# Side-chain replacements in an antibody Fv against a lipoyl-binding domain protein

The surface covered by this antibody Fv combines an N-terminal stretch rich in charged residues, a patch of exposed leucines and a rim of polar side chains. It belongs to a lipoyl-binding domain-containing protein from Bacillota, and the sequence used may be a single domain of it. All structures and outcomes described here are computed, not measured.

Target sequence: MEKKLLMPKLRPEMEKAVLCAWLKEVGDEIKSGEPVYEIETDKVVTQVESSYDGVLKSKLYEEGDTVDVLLPVALVEEKQEAV

Starting design: VH: EVKLHQSGAELVNPGASVKISCKAPGYTSTIFLMEWVKQRPGHGLEWIGEIVSNDGDINYNEKFKDKATFTADTSSNTAYMQLSSLTSDDSAVYYCAKQALLYWGQGTTVTVSS VL: DIELTQSPSSMYASLGERVTITCKASQDVEKYLNWFQQKPGKSPKTLIYHATRLQDGVPSRFSGSGSGQDYSLIISSLEFEDMGIYYCLQGLSTPSTFGGGTKLELK

Structure prediction before any mutation:
Amino acid sequence: MEKKLLMPKLRPEMEKAVLCAWLKEVGDEIKSGEPVYEIETDKVVTQVESSYDGVLKSKLYEEGDTVDVLLPVALVEEKQEAV
Amino acid sequence: EVKLHQSGAELVNPGASVKISCKAPGYTSTIFLMEWVKQRPGHGLEWIGEIVSNDGDINYNEKFKDKATFTADTSSNTAYMQLSSLTSDDSAVYYCAKQALLYWGQGTTVTVSS
Amino acid sequence: DIELTQSPSSMYASLGERVTITCKASQDVEKYLNWFQQKPGKSPKTLIYHATRLQDGVPSRFSGSGSGQDYSLIISSLEFEDMGIYYCLQGLSTPSTFGGGTKLELK
Repeated sequence: MEKKLLMPKLRPEMEKAVLCAWLKEVGDEIKSGEPVYEIETDKVVTQVESSYDGVLKSKLYEEGDTVDVLLPVALVEEKQEAV
Repeated sequence: EVKLHQSGAELVNPGASVKISCKAPGYTSTIFLMEWVKQRPGHGLEWIGEIVSNDGDINYNEKFKDKATFTADTSSNTAYMQLSSLTSDDSAVYYCAKQALLYWGQGTTVTVSS
Repeated sequence: DIELTQSPSSMYASLGERVTITCKASQDVEKYLNWFQQKPGKSPKTLIYHATRLQDGVPSRFSGSGSGQDYSLIISSLEFEDMGIYYCLQGLSTPSTFGGGTKLELK
């Protein structure tokens, strides 16, 4: 089952952020709570964690891209066995 | 406003194939996620599947895995869906959509003659 | 697959009336819930994404609310141009799925 990781909306007034680094490569295993990419807002770099266990399937943006909040940034193939 | 442009209507014989194109504007990201949706009167909307343009990652709805084939051409920002072995059940309007079904194309009507 | 149940399936409303359309998901969709409008013979037009976020170019009389399994689309004051069919869709997990639609007509 495929899930989407979104550009987080960290504050009510936040409209966008810069994707500044990927911390995983396509094909890497990801655990819930594990950082996948970094974003920059107002000179603050924040790591974005996966909410899902699985494998990074696709990156939808390149480092340096500005992305509006709540748009998909990555695709993760989720493991369905978790409880 | 993002406008997706789909190829024109198709009238085809049973058993034939058809290939629908969907072109995105060239000024956005070099990577795009394109999804395909079928709409028939009385059957609502059905998600056919998706393709990521640069790595060719594809996910088909199980219902359509033997019907639809996706390809993409990153240099022209165009995605394609081929429908094979057409029957009357394949007569529908087909949409492409981008960014997790956020931006929609104008639709392509496929009519399979009897 | 995640099932989406829209209510009502059709309705009549007067100009200036507040309209509420609901969408119930068979499981938590984590606000990965969009609303779109479709007029006869036209392509879908997204109104709301991520449950509450208004798409650029959509009038502010449209709003969305909800979380978990229960979501609503609200038109604060109905305009003539708002006639059509409204759908919810979930994009949390594949396959993406759609509500059955709500046909909105003027009295």

Numbering is sequential along each chain and follows no antibody scheme. Initially, the heavy chain lies mainly over target K57 to E62, while the light chain covers target M1 to L6, Y52, L70 and L71. Each variant is made from, and compared with, the best design so far, called the incumbent.

## Light-chain S93→L

Predicted affinity falls with light-chain S93→L. The serine, in CDR-L3, rests against target M1 and K3. The leucine variant cannot be placed reliably on the target, so its contacts are unknown, and serine stays.

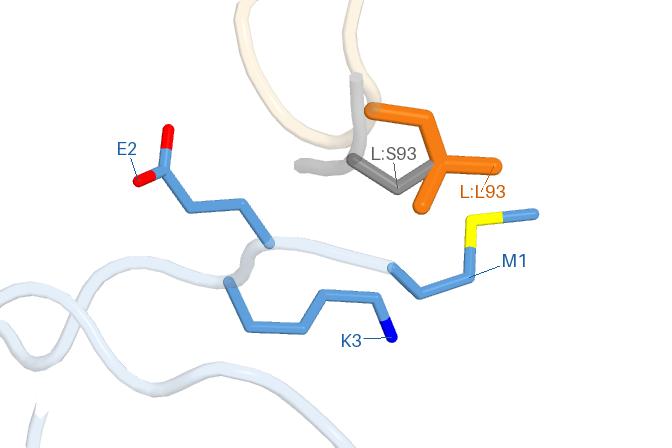
Light-chain S93→L near target M1, E2 and K3, with the old side chain in gray, the new one in orange and target residues in blue. Each close-up shows one of several predicted models, with close polar atoms joined by dashes; some don't hold up in repeat predictions, and the text doesn't count them.

## Heavy-chain V52→I

Heavy-chain V52→I is predicted to be strongly deleterious. The CDR-H2 valine sits against target S58 and L60, and no dependable binding geometry emerges with isoleucine. Because isoleucine is similarly hydrophobic and only one carbon larger, a tight fit is the likely reason. Valine is retained.

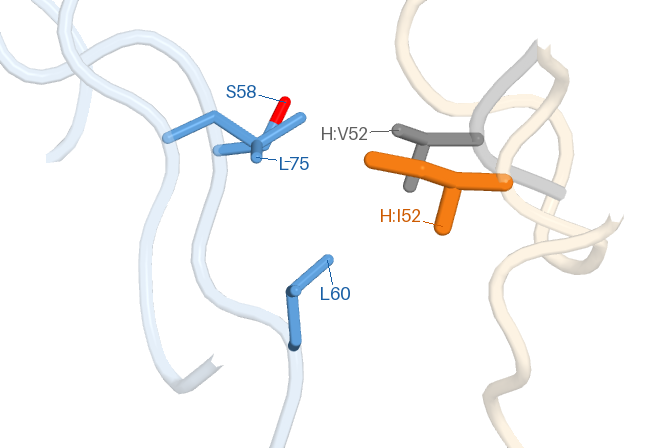
Heavy-chain V52→I beside target S58, L60 and L75.

## Light-chain T94→A

Light-chain T94→A is predicted to be neutral, and the incumbent stands. This CDR-L3 threonine lies against target E2, which alanine only grazes. The threonine's extra side-chain contact therefore appears to contribute little.

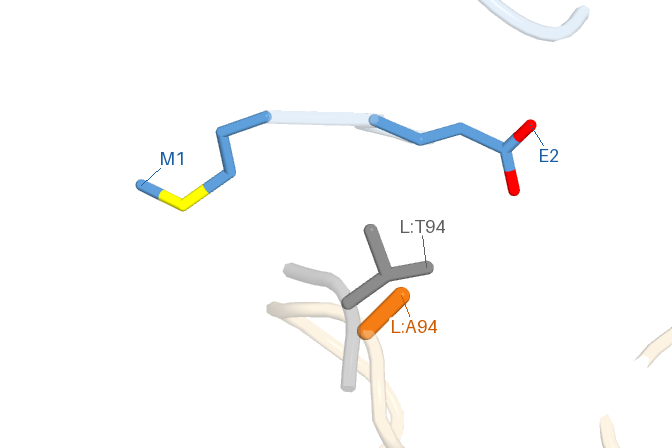
Light-chain T94→A beside target M1 and E2.

## Heavy-chain I31→N

With heavy-chain I31→N, predicted affinity falls sharply. Isoleucine in CDR-H1 makes a nonpolar contact with target L60, whereas the asparagine variant has no well-defined placement. A polar amide is probably a poor partner for the leucine, and the replacement is dropped.

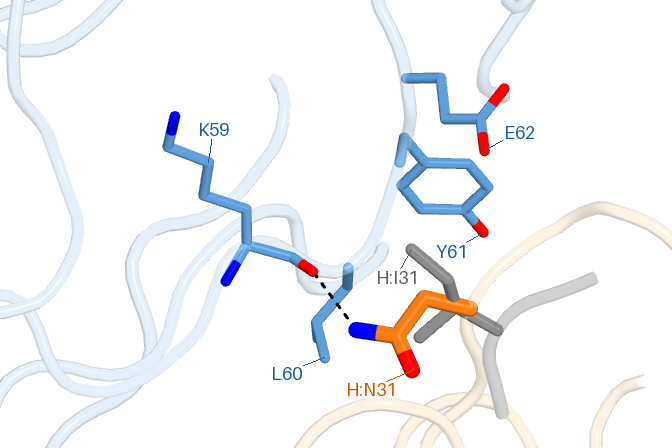
Heavy-chain I31→N with target K59, L60, Y61 and E62.

## Heavy-chain Q99→V

The heavy-chain replacement Q99→V is predicted to be deleterious and is not kept. Glutamine in CDR-H3 forms a hydrogen bond with target Y61. Valine's side chain cannot make that bond, which may explain the result, although the variant's complex is too uncertain to confirm this.

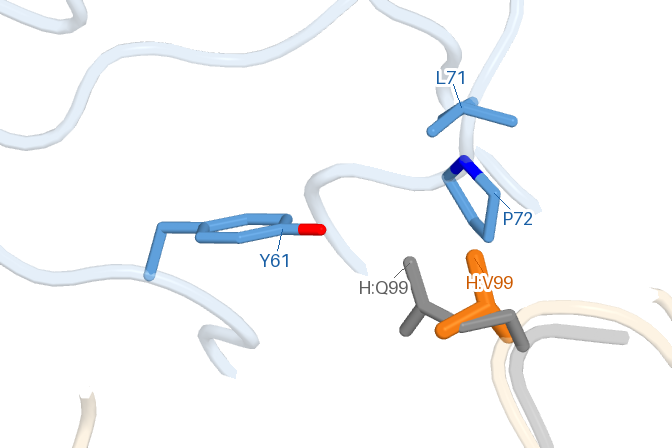
Heavy-chain Q99→V with target Y61, L71 and P72.

## Light-chain R53→K and S93→H

Combining light-chain R53→K and S93→H makes predicted affinity fall steeply. The CDR-L2 arginine forms a salt bridge with target E15, close to the like-charged target K9, and the serine touches target M1 and K3. The variant yields no trustworthy arrangement. Lysine may bridge less well, or histidine may fit poorly, but the effects cannot be separated. Neither is adopted.

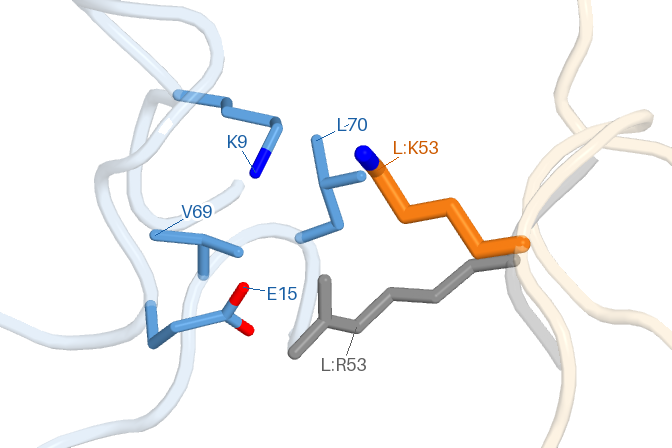
Light-chain R53→K near target K9, E15, V69 and L70, with the variant overlaid on the earlier design's pose.

## Light-chain H50→W

Predicted affinity falls when light-chain H50→W is introduced. Histidine in CDR-L2 lies against target L70, and the position of the tryptophan variant is unresolved. The larger ring may not fit there despite its nonpolar character. Histidine remains.

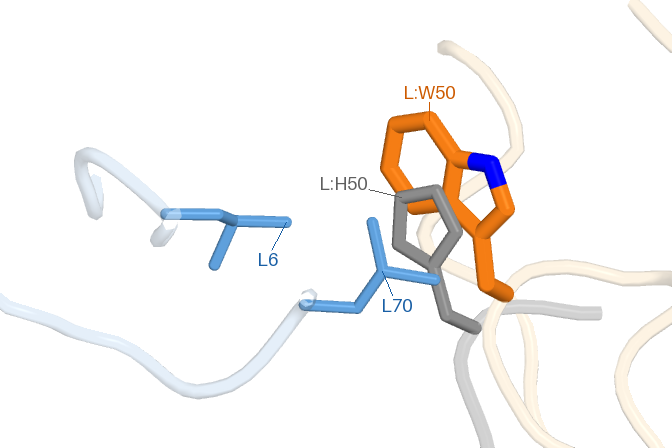
Light-chain H50→W near target L6 and L70.

## Heavy-chain L33→F and V52→I

Together, heavy-chain L33→F and V52→I are predicted to be strongly deleterious, and both are discarded. The original residues both contact target L60, with the valine also touching target S58, but no contacts can be assigned with confidence in the variant. V52→I alone already causes a large fall, so the effect of phenylalanine in CDR-H1 is unknown.

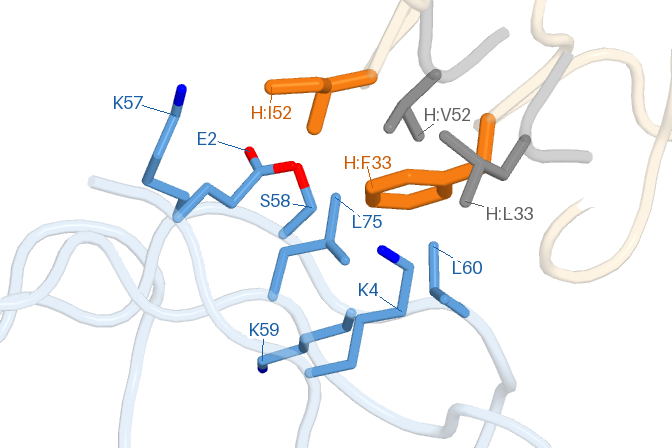
Heavy-chain L33→F and V52→I near target residues including S58, L60 and L75, overlaid on the earlier design's pose.

## Heavy-chain E50→W

Predicted affinity rises with heavy-chain E50→W. The CDR-H2 glutamate holds a negative charge close to target E2, whereas tryptophan lies against both E2 and target L75. The gain plausibly comes from relieving repulsion while adding nonpolar contact. This variant becomes the incumbent.

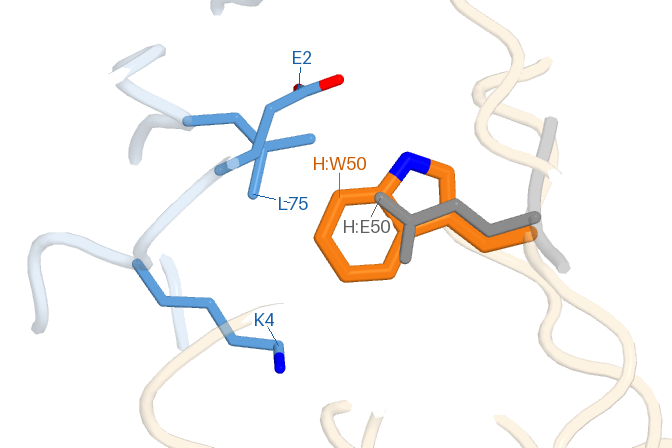
Heavy-chain E50→W with target E2, K4 and L75.

## Light-chain Y32→Q

Light-chain Y32→Q is predicted to be beneficial and is carried forward. In CDR-L1, glutamine preserves the tyrosine's hydrogen bond to the target K4 backbone and its contact with target L6, but gives up packing against K4. Elsewhere, light-chain E30 now rests against target Y52, and light-chain L92 gains a backbone-to-backbone hydrogen bond with target K4. The slimmer side chain may let these loops settle closer.

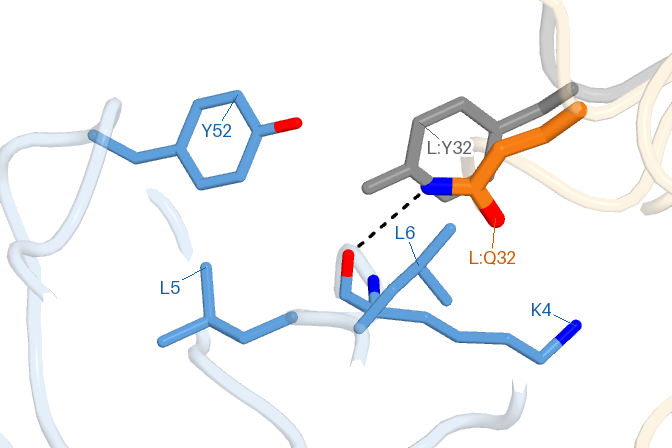
Light-chain Y32→Q with target K4, L5, L6 and Y52.

## Heavy-chain L33→Y

Heavy-chain L33→Y brings a large fall in predicted affinity. Leucine touches target L60 in the incumbent, while the tyrosine variant finds no convincing orientation. A bulky ring with a polar hydroxyl may disrupt this aliphatic contact. Leucine is kept.

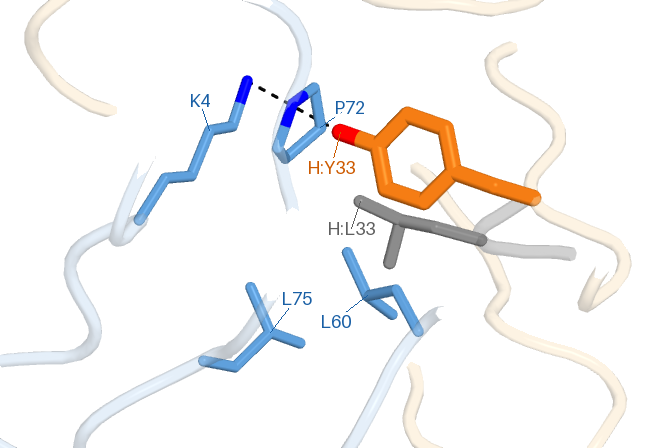
Heavy-chain L33→Y with target K4, L60, P72 and L75.

## Light-chain S93→T

Light-chain S93→T is predicted to be deleterious, so serine stays. Threonine touches target M1 and K3 just as serine does. However, light-chain Q32 and L92 lose their hydrogen bonds to the target K4 backbone, and light-chain E30 loses its packing against target Y52. This suggests a shift in the neighboring loops, without establishing that the lost contacts cause the fall.

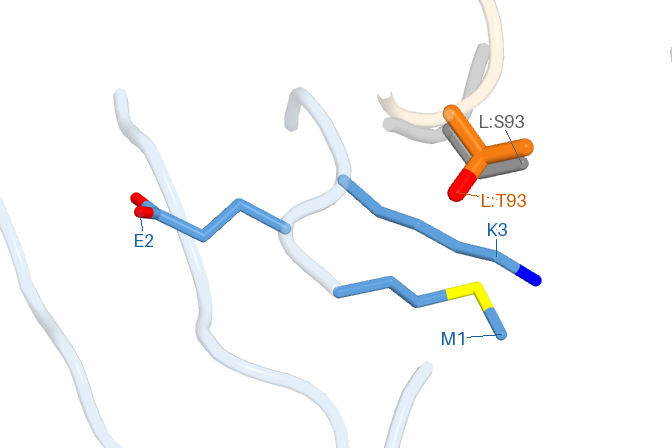
Light-chain S93→T beside target M1, E2 and K3.

## Light-chain Y49→W

With light-chain Y49→W, predicted affinity rises. In the incumbent, this framework tyrosine only brushes target V69, L70 and L71. Tryptophan packs against L70 and L71, and light-chain R53 also gains contact with target L70. The broader ring probably covers this hydrophobic loop more fully, and the replacement joins the incumbent.

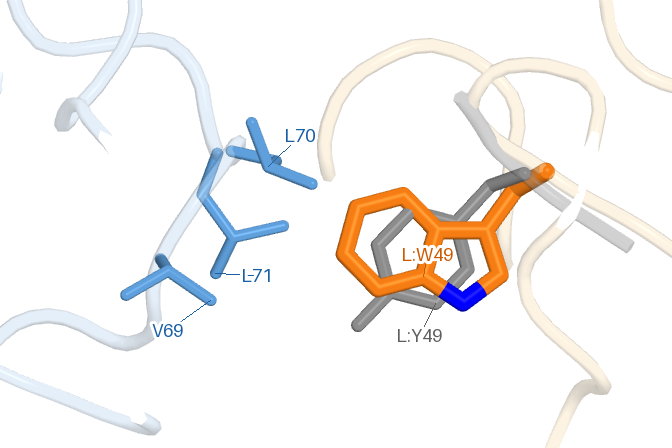
Light-chain Y49→W beside target V69, L70 and L71.

## Heavy-chain I31→D

Heavy-chain I31→D is predicted to be highly deleterious and is rejected. Isoleucine contacts target L60, and the aspartate variant has no reliable bound structure. Taken with the asparagine result, this suggests that the position needs a nonpolar side chain large enough to cover the leucine.

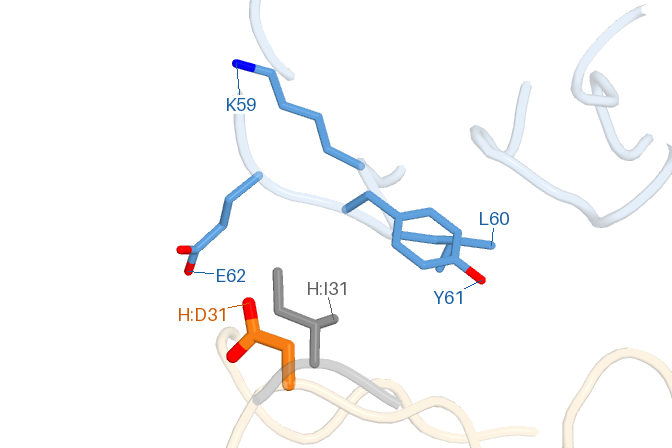
Heavy-chain I31→D near target K59, L60, Y61 and E62, overlaid on the earlier design's pose.

## Light-chain S93→P

Predicted affinity is essentially unchanged by light-chain S93→P, and the incumbent is retained. Proline maintains the contacts with target M1 and K3, while light-chain Q32 and L92 lose their hydrogen bonds to the target K4 backbone. The threonine variant loses the same bonds, so their loss alone is unlikely to explain its poorer outcome.

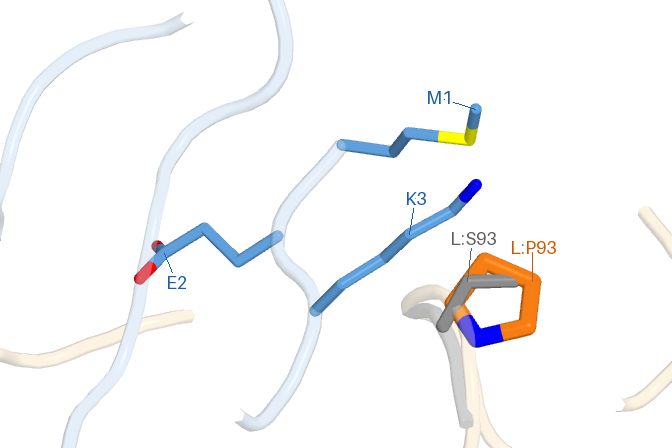
Light-chain S93→P beside target M1, E2 and K3.

## Heavy-chain S29→K and light-chain L92→F

The pairing of heavy-chain S29→K with light-chain L92→F is predicted to be beneficial, and both enter the incumbent. The CDR-H1 serine has no persistent target contact, but the longer lysine lies against target Y61 and hydrogen bonds to the target T66 backbone. In CDR-L3, phenylalanine keeps the contact with target K3 and adds an aromatic partner, target Y52, though the leucine's backbone bond to target K4 is lost.

Light-chain E30 also stops packing against target Y52, and light-chain Q32 loses its bond to the target K4 backbone. The new contacts apparently outweigh these losses, but neither replacement can be credited individually.

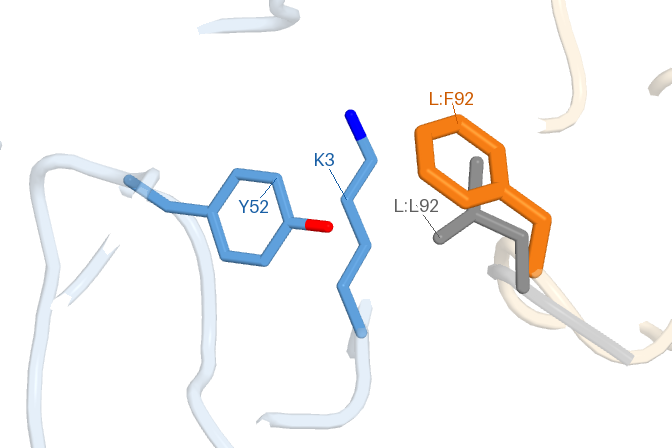
Light-chain L92→F with target K3 and Y52.

## Heavy-chain G56→S and light-chain G91→E

Heavy-chain G56→S with light-chain G91→E is predicted to be neutral. In CDR-H2, serine adds a hydrogen bond to target S58 where glycine has no lasting contact. In CDR-L3, glutamate keeps the backbone hydrogen bond to target K4 and adds a salt bridge with it. Meanwhile, heavy-chain K29 and L33 lose their packing against target Y61 and L60, respectively, and heavy-chain T30 loses its bond to target E62. Gains and losses may cancel, and neither replacement is kept.

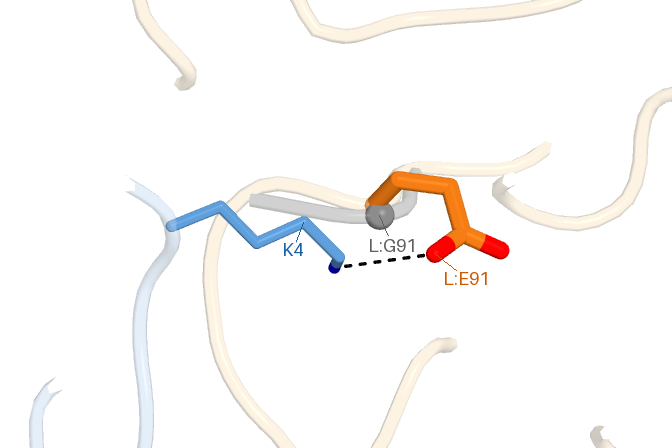
Light-chain G91→E beside target K4.

## Heavy-chain D57→E

Predicted affinity falls sharply with heavy-chain D57→E, leaving the incumbent in place. The CDR-H2 aspartate rests against target K57, near the like-charged target E2, whereas glutamate makes no stable target contact. Heavy-chain K29 and L33 again lose their packing, and heavy-chain T30 its bond to target E62. As the charge is the same, the added length may be what unsettles these loops.

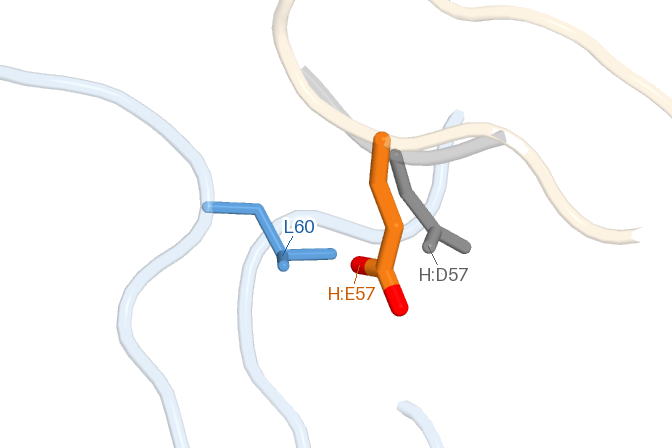
Heavy-chain D57→E with target L60, with the old binder overlaid on the new pose.

## The final design and what the target favors

The best design carries heavy-chain S29→K and E50→W together with light-chain Y32→Q, Y49→W and L92→F. Its predicted affinity is far higher than that of the starting design, and its interface is modelled with confidence.

Final design: VH: EVKLHQSGAELVNPGASVKISCKAPGYTKTIFLMEWVKQRPGHGLEWIGWIVSNDGDINYNEKFKDKATFTADTSSNTAYMQLSSLTSDDSAVYYCAKQALLYWGQGTTVTVSS VL: DIELTQSPSSMYASLGERVTITCKASQDVEKQLNWFQQKPGKSPKTLIWHATRLQDGVPSRFSGSGSGQDYSLIISSLEFEDMGIYYCLQGFSTPSTFGGGTKLELK

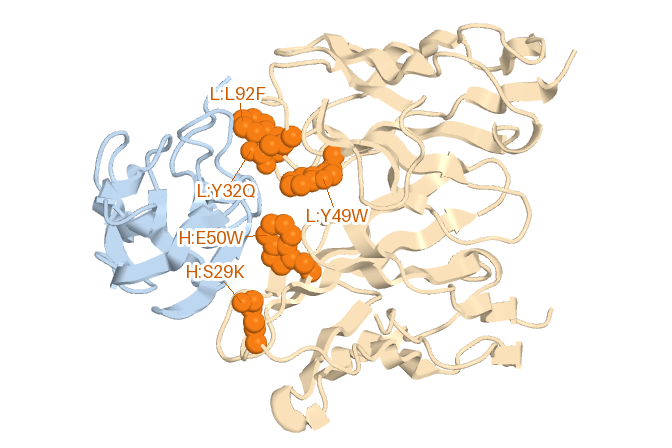
The final complex, with the target in pale blue, the binder in pale orange and side chains that differ from the start as orange spheres.

The predictions favor closely fitted aliphatic side chains around target L60, supplied by heavy-chain I31, L33 and V52. They favor tryptophan at heavy-chain position 50, against target E2 and L75, and at light-chain position 49, over target L70 and L71. Along the target's N-terminal stretch, glutamine is preferred to tyrosine at light-chain position 32, serine or proline suits position 93, and position 94 tolerates alanine. Heavy-chain K29 and light-chain F92, reaching target Y61 and Y52, are supported as a pair.

The predictions argue against short polar or acidic residues at heavy-chain position 31, and against larger side chains at heavy-chain positions 33, 52 and 57, even when the replacement looks conservative. They also disfavor valine in place of heavy-chain Q99, tryptophan at light-chain position 50, and leucine or threonine at light-chain position 93. An added salt bridge and hydrogen bond bring no predicted gain where heavy-chain contacts with target L60 to E62 are lost alongside them.